# Reviewing a minibinder against an HNH nuclease domain-containing protein

Target, an HNH nuclease domain-containing protein (possibly one domain of it): MILLNELLNNDYFKGYGMTNDGEIFSFKCQKSDGKSFYYYISETPQYKLKTKYDERGYITVKIKQRTLFIHRLVAIAFIPNTDNKPQVNHINGIKDDNRIENLEWVTNRENREHAIKNNLLDNIPYGVGQYDLEGNLINVFDTCKEALEHLNIKGSSGNIGRCIKGKRKTAYGYIWKSI

Starting binder, a helical design of 69 residues: SSEELLEEAVDIIKTSKPNKETLEKLFVIYLELYKEDISLYREFIKELAKNENFYDAFLEYLREKIRSQ

A model of the two together, with the target as the first chain:
């Protein structure tokens, strides 16, 4: 459990912690002395805070009156920022995929360049499925280039890419879809 | 090379247990791959995540190293 007041160097976040998976917990307990109620901070997490998506698709958590981005908390905890870059980018463009390997510190310029690159490159989010003409899945590849190499024929992986984009029905005798 | 660093890291993960020595070696490789080759950095983390005990130990080590900076 990572204490948020230590992670953020801010006592405002006392009584809250984060797991390695980016889940946020409160450590606050309610106690009564018979006259009034008051809160104390337990040594153990008491309950998990709910998250919300913001309007852009980022996962957020609210602590008191402040909204925090889970991807930023994960990056602060686990990704060195020696160049003091201001933003955290999702490398695969999937804004709720807050795994450490999918996050990087970027400048505003680098973030815009990454977004443009993703829009200009035809993104195949997971893999390339090879189907026969009856629709049965035959093979799965990481890239169109790998699929072409498997076929062991002269050609362009761009023809497979066009099938995935819906611009062609078939290439090299197969149906191709992203998985 | 970055590919040699990844091969070394995978070997450590597969043949060793998480301890101060192995975690430090992985941390040095982590920093180099993040800096030099984001694709191999991502593969390193994916390989590490296949071993939950090593992954959790490395994340704890990594946090302490970043915090101490």
């Amino acid at each position: 459990m990572i204490l948020l007041n230590e992670l953020l160097n801010n006592d405002y976040f006392k009584g809250y912690g984060m797991t390695n998976d980016g889940e946020i917990f409160s450590f606050k307990c309610q106690k009564s002395d018979g006259k009034s109620f008051y809160y104390y901070i337990s040594e153990t997490p008491q309950y998990k805070l709910k998250t919300k998506y913001d309007e852009r698709g980022y996962i957020t958590v609210k602590i008191k009156q402040r909204t925090l981005f889970i991807h930023r908390l994960v990056a602060i905890a686990f990704i060195p920022n020696t160049d003091n870059k201001p933003q955290v980018n999702h490398i695969n463009g999937i804004k709720d995929d807050n795994r450490i390997e999918n996050l990087e510190w970027v400048t505003n310029r680098e973030n815009r360049e990454h977004a443009i690159k993703n829009n200009l490159l035809d993104n195949i989010p997971y893999g390339v499925g090879q189907y026969d003409l009856e629709g049965n899945l035959i093979n799965v590849f990481d890239t169109c280039k790998e699929a072409l190499e498997h076929l062991n024929i002269k050609g362009s992986s761009g023809n497979i890419g066009r099938c995935i984009k819906g611009k062609r029905k078939t290439a090299y005798g197969y149906i191709w879809k992203s998985i | 090379s970055s590919e040699e660093l990844l091969e070394e890291a995978v070997d450590i993960i597969k043949t060793s247990k998480p301890n101060k020595e192995t975690l430090e070696k992985l941390f040095v490789i982590y920093l180099e791959l993040y800096k030099e080759d984001i694709s191999l950095y991502r593969e390193f983390i994916k390989e590490l995540a296949k071993n939950e005990n090593f992954y959790d130990a490395f994340l704890e080590y990594l946090r302490e190293k970043i915090r101490s900076q």

The site centered on the target's F78, I79 and P80, where a helix runs into a loop. In the starting model, binder helix 2 covered this stretch with Y30, L31 and Y34, and the two tyrosines hydrogen-bonded to the backbone of target F78 and W105, respectively. Helix 3 placed I38, R42, I45 and K46 along target I91 and E101. Helix 4 set L59, L62 and I66 around F78, while R63 lay against target I2 and R67 formed a salt bridge with target E6.

All structures and binding changes here are computational predictions, not experimental observations. Each trial altered the binder and was compared with the working design, the best one up to that point.

## Trial 1: L62V

L62V was predicted to improve binding and became the working design. This helix 4 position rested against target F78 as either leucine or valine, so the shorter side chain kept the hydrophobic contact. Elsewhere, binder Y41 gained a hydrogen bond to the backbone of target I100 and a contact with E101, while binder Y30 lost touch with P80. The smaller residue may have let the helices settle differently on the target.

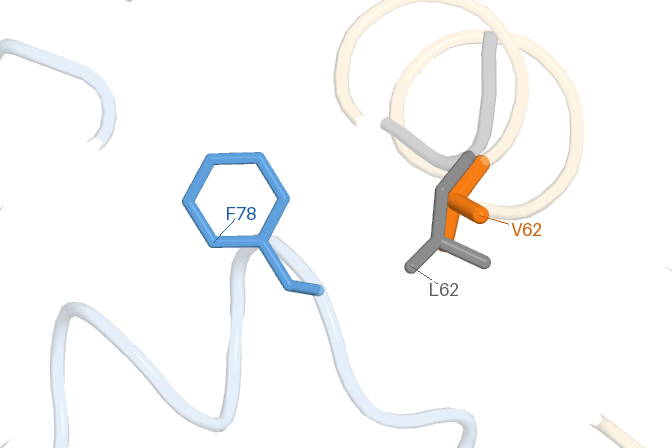
L62V beside target F78, with the old side chain in gray, the new one in orange and target residues in blue. Here and below, any dashes link polar atoms that lie close in one sampled model; the description keeps to bonds found in a majority of the models.

## Trial 2: I38A/K46R/R63K

I38A/K46R/R63K caused a large predicted loss and was discarded. The model could no longer place the binder reliably. Before the changes, I38 had covered target I91, K46 had lain against E101, and R63 had touched I2 and A77. Alanine removed most of a hydrophobic side chain, and the other two swaps kept their charge but altered shape and reach. Any of them could have contributed.

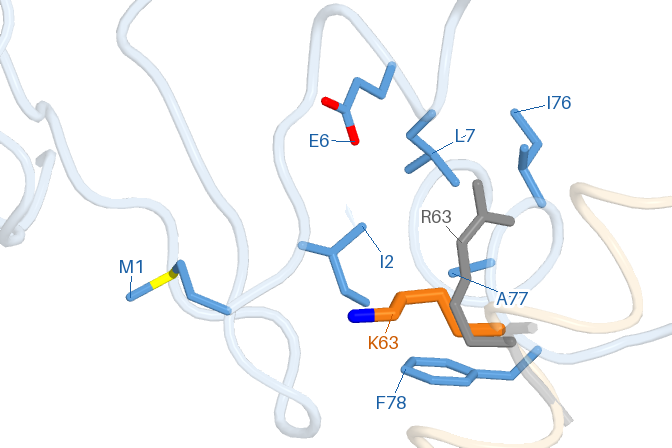
R63K with target I2, E6, L7, A77 and F78 among the surrounding residues.

## Trial 3: Y34A/D56N/R63Q

With Y34A/D56N/R63Q, predicted affinity decreased sharply, and the working design stood. No dependable binding arrangement emerged. Binder Y34 had lain against target I79 and E104 while hydrogen-bonding to the W105 backbone, and alanine could supply neither the ring nor the hydroxyl. That is a plausible cause, but the variant also neutralized D56, the partner of target N20, and shortened the side chain facing I2 and A77.

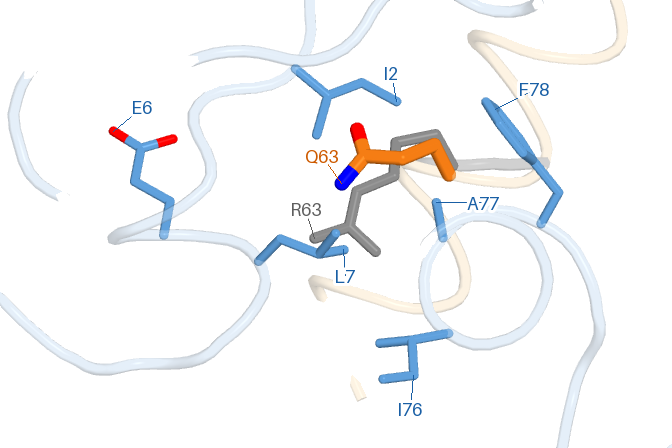
R63Q near target I2, E6, L7, A77 and F78.

## Trial 4: Y34R/I66S/R67E

Y34R/I66S/R67E was predicted to impair binding severely and was dropped. The binder's position became uncertain. Flexible, charged arginine replaced the tyrosine at the target's I79 and W105, and small, polar serine replaced the isoleucine covering F78, I79 and P80. R67E put a negative charge where a salt bridge to target E6 had been. Each change had a chemical drawback, and their effects could not be separated.

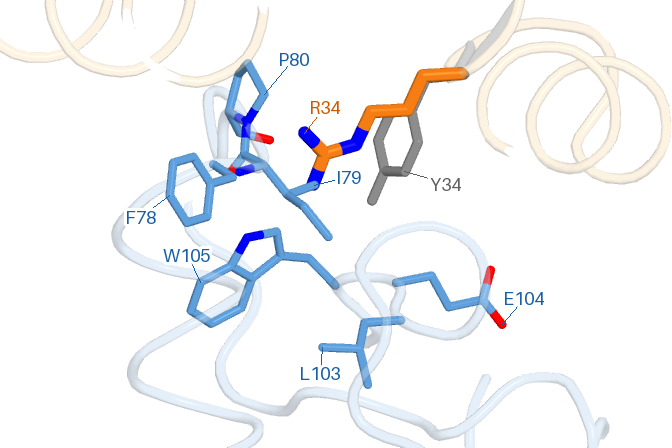
Y34R overlaid on the earlier pose, near target I79, P80, E104 and W105.

## Trial 5: Y30F/I45P/R63L

The modelled interaction got much weaker with Y30F/I45P/R63L, so none was kept. The complex had no well-defined arrangement. Y30F removed the hydroxyl that had bonded to the backbone of target F78. I45P, facing target E101, put proline inside helix 3, where its missing amide hydrogen and constrained backbone could disrupt the fold. With those changes present, the trial said little about leucine against target I2 and A77.

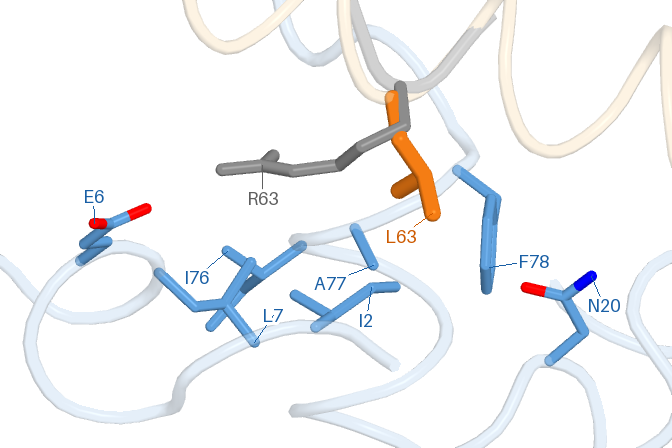
R63L overlaid on the earlier pose, near target I2, L7, A77 and F78.

## Trial 6: D56E/R63H/I66V

D56E/R63H/I66V gave a predicted loss and was set aside. Binder E56 kept the hydrogen bond to target N20 but brought its negative charge close to D21. H63 retained I2 and A77, added F78, and hydrogen-bonded to the A77 backbone. V66 reached only P80, whereas isoleucine had also covered F78 and I79. Charge repulsion and thinner hydrophobic coverage may have outweighed the histidine's new contacts.

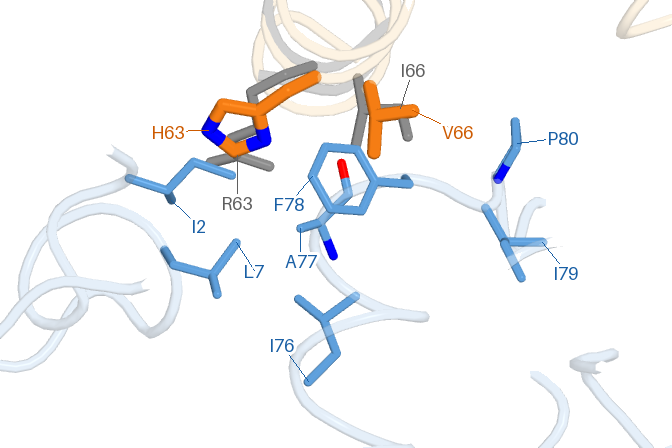
R63H and I66V with target I2, A77, F78, I79 and P80.

## Trial 7: R42Q/I45M/L59A

R42Q/I45M/L59A brought a steep decrease in predicted affinity and was not carried forward. The model found no convincing placement. Binder R42 had touched target I91 and E101 and bonded to the E101 backbone, with I45 also resting on E101. L59 had spanned target N20, F78 and I100. A shorter, neutral residue at 42, a more flexible one at 45 and a much smaller one at 59 may have loosened helices 3 and 4 together.

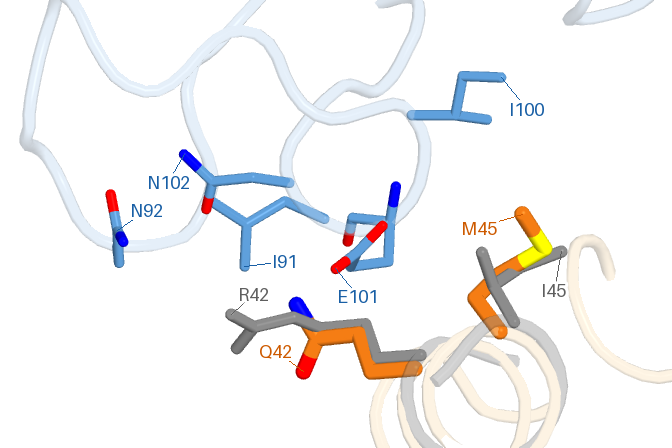
R42Q and I45M overlaid on the earlier pose, near target I91, I100 and E101.

## Trial 8: I38R/E43V/I66L

I38R/E43V/I66L strengthened the modelled interaction, and all three changes entered the working design. R38 exchanged a hydrophobic contact with target I91 for a salt bridge to E104. L66 preserved the coverage of F78, I79 and P80, and position 43 had no stable target contact before or after.

Binder Y30 and Y34 both gained contact with P80, although Y34 left E104 and Y41 lost its bond to the I100 backbone. The salt bridge is an attractive explanation for the predicted gain, but it was never tested alone.

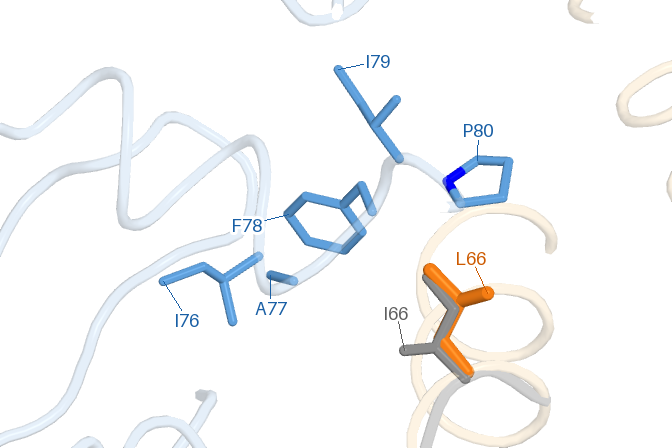
I66L beside target F78, I79 and P80.

## Trial 9: R38K/L59A/R63A

R38K/L59A/R63A was predicted to impair binding greatly, leaving the working design unchanged. Lysine kept the positive charge at 38 but not the salt bridge to target E104, perhaps because it is shorter than arginine. A59 still touched N20 and F78 but no longer reached I100. A63 retained I2, A77 and F78, though with far less side chain to bury.

Binder Y34 switched its hydrogen bond from the backbone of W105 to that of P80, and R42 lost its bond to the E101 backbone. New hydrogen bonds from binder D56 and E60 to target N20 and M1 apparently did not compensate.

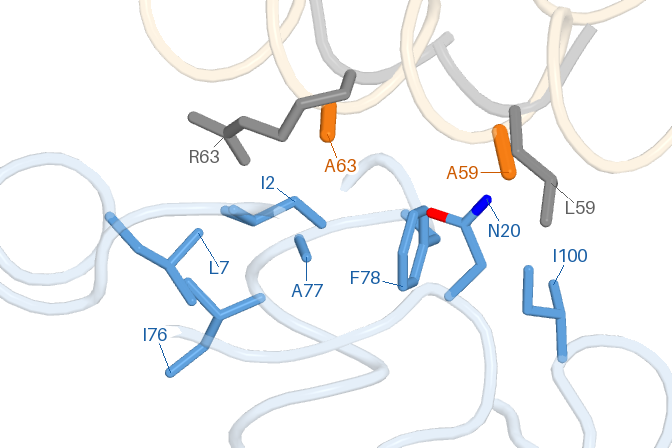
R63A and L59A with target I2, A77, F78, N20 and I100.

## Trial 10: L31V/S39A/A49K

Predicted affinity increased with L31V/S39A/A49K, which became the working design. On helix 3, K49 formed a salt bridge with target E101, where alanine had made no lasting contact. V31 only grazed P80, which leucine had rested against, and position 39 had no stable target partner either way.

Some contacts disappeared: binder Y34 with P80, R42 with I91, and K46 with E101. The new charge pair may have outweighed these, and alanine at 39 may have favored the helix, but neither effect was isolated.

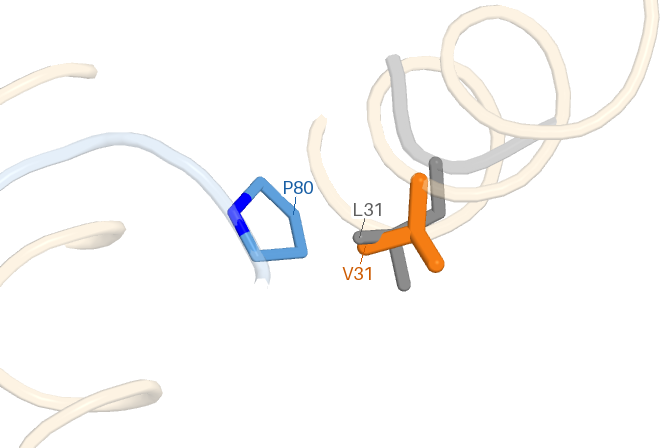
L31V beside target P80.

## Trial 11: P18H/R63F/E64R

P18H/R63F/E64R produced a predicted gain and was carried forward. In the working design, R63 had touched target I2, L7 and A77 and bonded to the I76 backbone. F63 gave up that bond but kept the other contacts and added E6, placing a nonpolar ring on a largely hydrophobic patch.

Next to it, R64 formed a salt bridge with E6, which the former glutamate could not do. Loop position 18 had no persistent target contact, and binder Y34 regained P80. The ring, the charge reversal or both could account for the result.

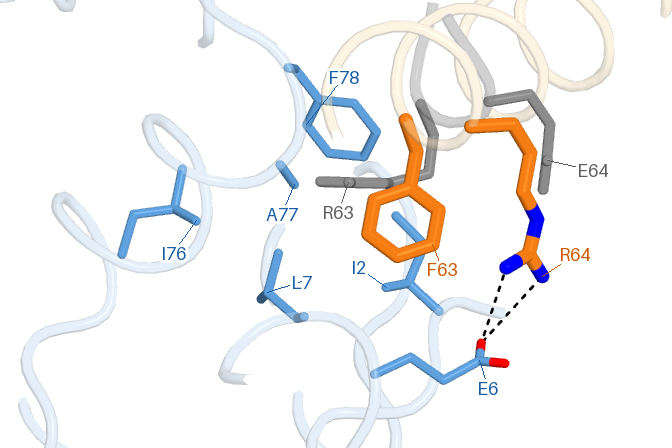
R63F and E64R with target I2, E6, L7 and A77.

## Trial 12: K35L/I45V/F63Y

K35L/I45V/F63Y made the modelled interaction far weaker and was discarded. The binder no longer had a reliable position on the target. Binder K35 had made no consistent contact, but I45 had rested against target I100 and E101, and valine offered less reach. F63Y added a hydroxyl near I2, L7 and A77, where it might have been crowded or lacked a partner. Changes that looked conservative still came with a large predicted cost in this combination.

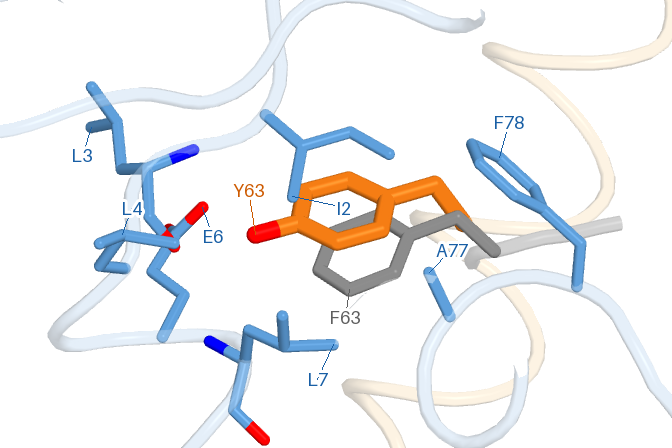
F63Y overlaid on the earlier pose, near target I2, E6, L7 and A77.

## Trial 13: V31W

V31W was predicted to impair binding, so valine stayed. Tryptophan kept the contact with target P80 and extended to T82. However, binder Y34, a helical turn away, traded its hydrogen bond to the W105 backbone for one to the P80 backbone, as it had in trial 9. The bulky ring may have displaced the tyrosine, so touching more of the target brought no predicted benefit.

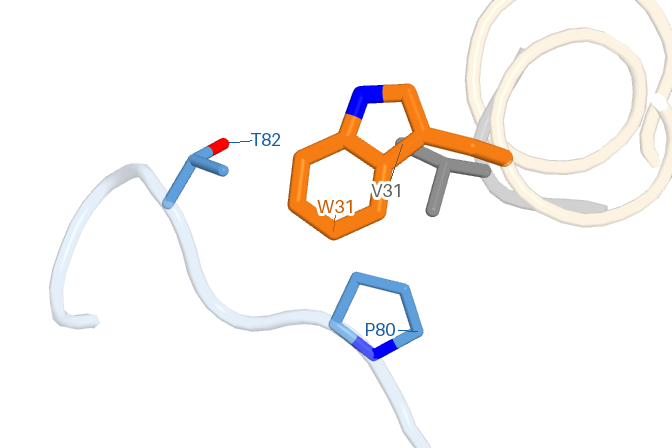
V31W beside target P80 and T82.

## Trial 14: E60D

E60D left predicted binding essentially unchanged and was not adopted. Neither acidic side chain at this helix 4 position held a stable target contact, which fits the neutral result. Binder R42 and V43 picked up contacts with target I179 and L137, respectively, without an evident advantage.

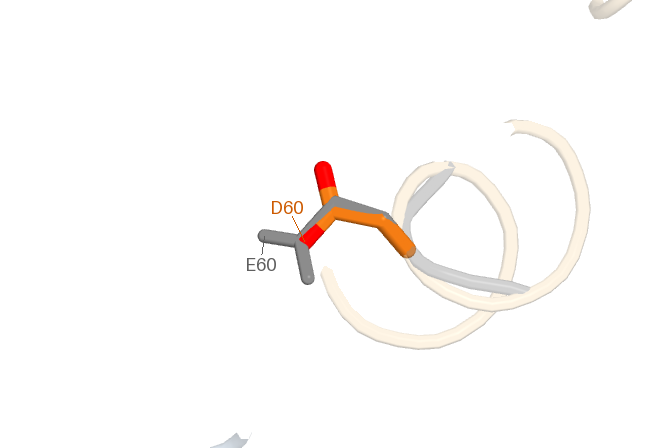
E60D with the earlier binder overlaid on the new pose and no target residue close enough to be drawn.

## Trial 15: L59I/V62E/F63N

L59I/V62E/F63N led to a large predicted loss and was dropped. The model gave no trustworthy complex. All three changes fell on the hydrophobic face of helix 4. Isoleucine altered the branching against target N20, F78 and I100, glutamate put a charge beside F78, and asparagine replaced the ring on I2, L7 and A77. Burying the two polar groups would probably be costly, and the effect of L59I alone remained unknown.

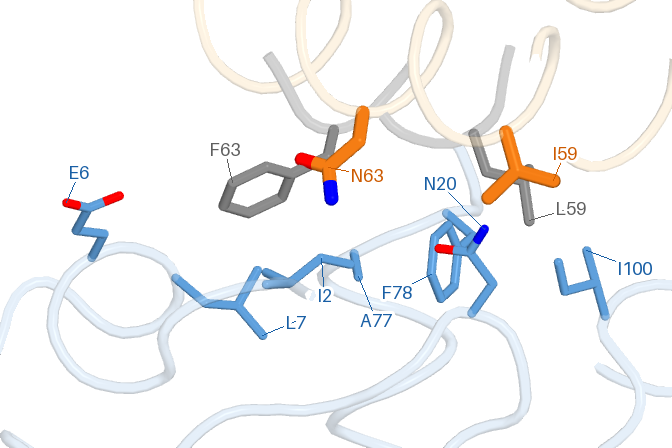
F63N and L59I with target I2, L7, A77, N20, F78 and I100.

## Trial 16: Y30R/K49L/D56E

Predicted affinity decreased substantially with Y30R/K49L/D56E, and the working design was retained. The binder shifted on the target. R30 still touched P80 but lost the tyrosine's bond to the F78 backbone. L49 lay against N20 instead of forming a salt bridge with E101, and E56 bonded to the backbone of M1 instead of to N20.

Binder Y34 also lost its bond to W105, and I45 left I100 and E101. New contacts from binder V31 to T82, Y41 to the F78 backbone and L59 to I2 did not make up for this. The lost polar interactions may have been holding the binder in register.

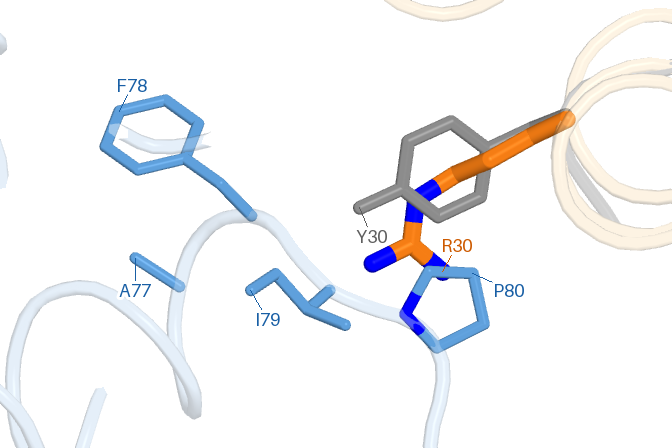
Y30R with the earlier binder overlaid on the new pose, near target F78, I79 and P80.

## The resulting design

The best design came from trial 11: SSEELLEEAVDIIKTSKHNKETLEKLFVIYVELYKEDRALYRVFIKELKKNENFYDAFLEYVFRKLRSQ

It carried P18H/L31V/I38R/S39A/E43V/A49K/L62V/R63F/E64R/I66L. Its predicted binding was far stronger than that of the starting binder, and its interface was modelled with confidence.

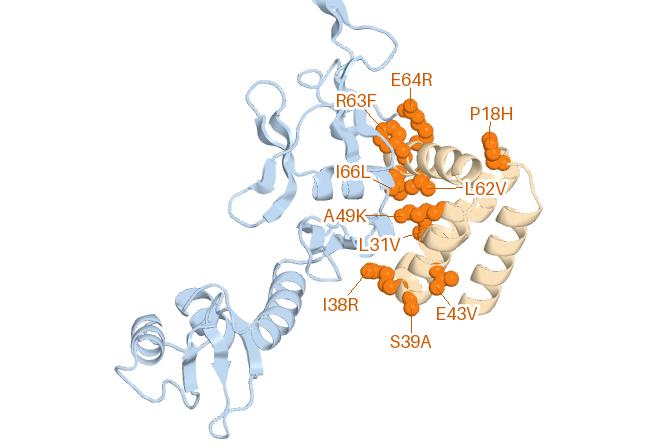
The whole final complex, with the target in pale blue, the binder in pale orange and side chains that differ from the start as orange spheres.

## What this target wants from a binder

The predictions favor hydrophobic coverage of target F78, I79 and P80, with leucine at binder 59, valine at 62 and leucine at 66. They also favor phenylalanine at 63 against I2, L7 and A77, and isoleucine at 45 against I100 and E101. Tyrosines at 30 and 34 combine ring contacts with hydrogen bonds to the backbone of F78 and W105, and every variant that replaced either had much weaker predicted binding.

Around this center, the predictions favor positive side chains that reach the target's glutamates: R38 to E104, K49 to E101 and R64 to E6. In the final model, binder R42 also lay against E101, D56 bonded to N20, and R67 bonded to the backbone of E6 and L7.

The predictions argue against tryptophan at 31, proline within helix 3, smaller side chains at 59 and 66, charge at 62, and a longer acid at 56 near target D21. Only L62V, V31W and E60D were tested alone, so the other preferences are inferences from combined changes.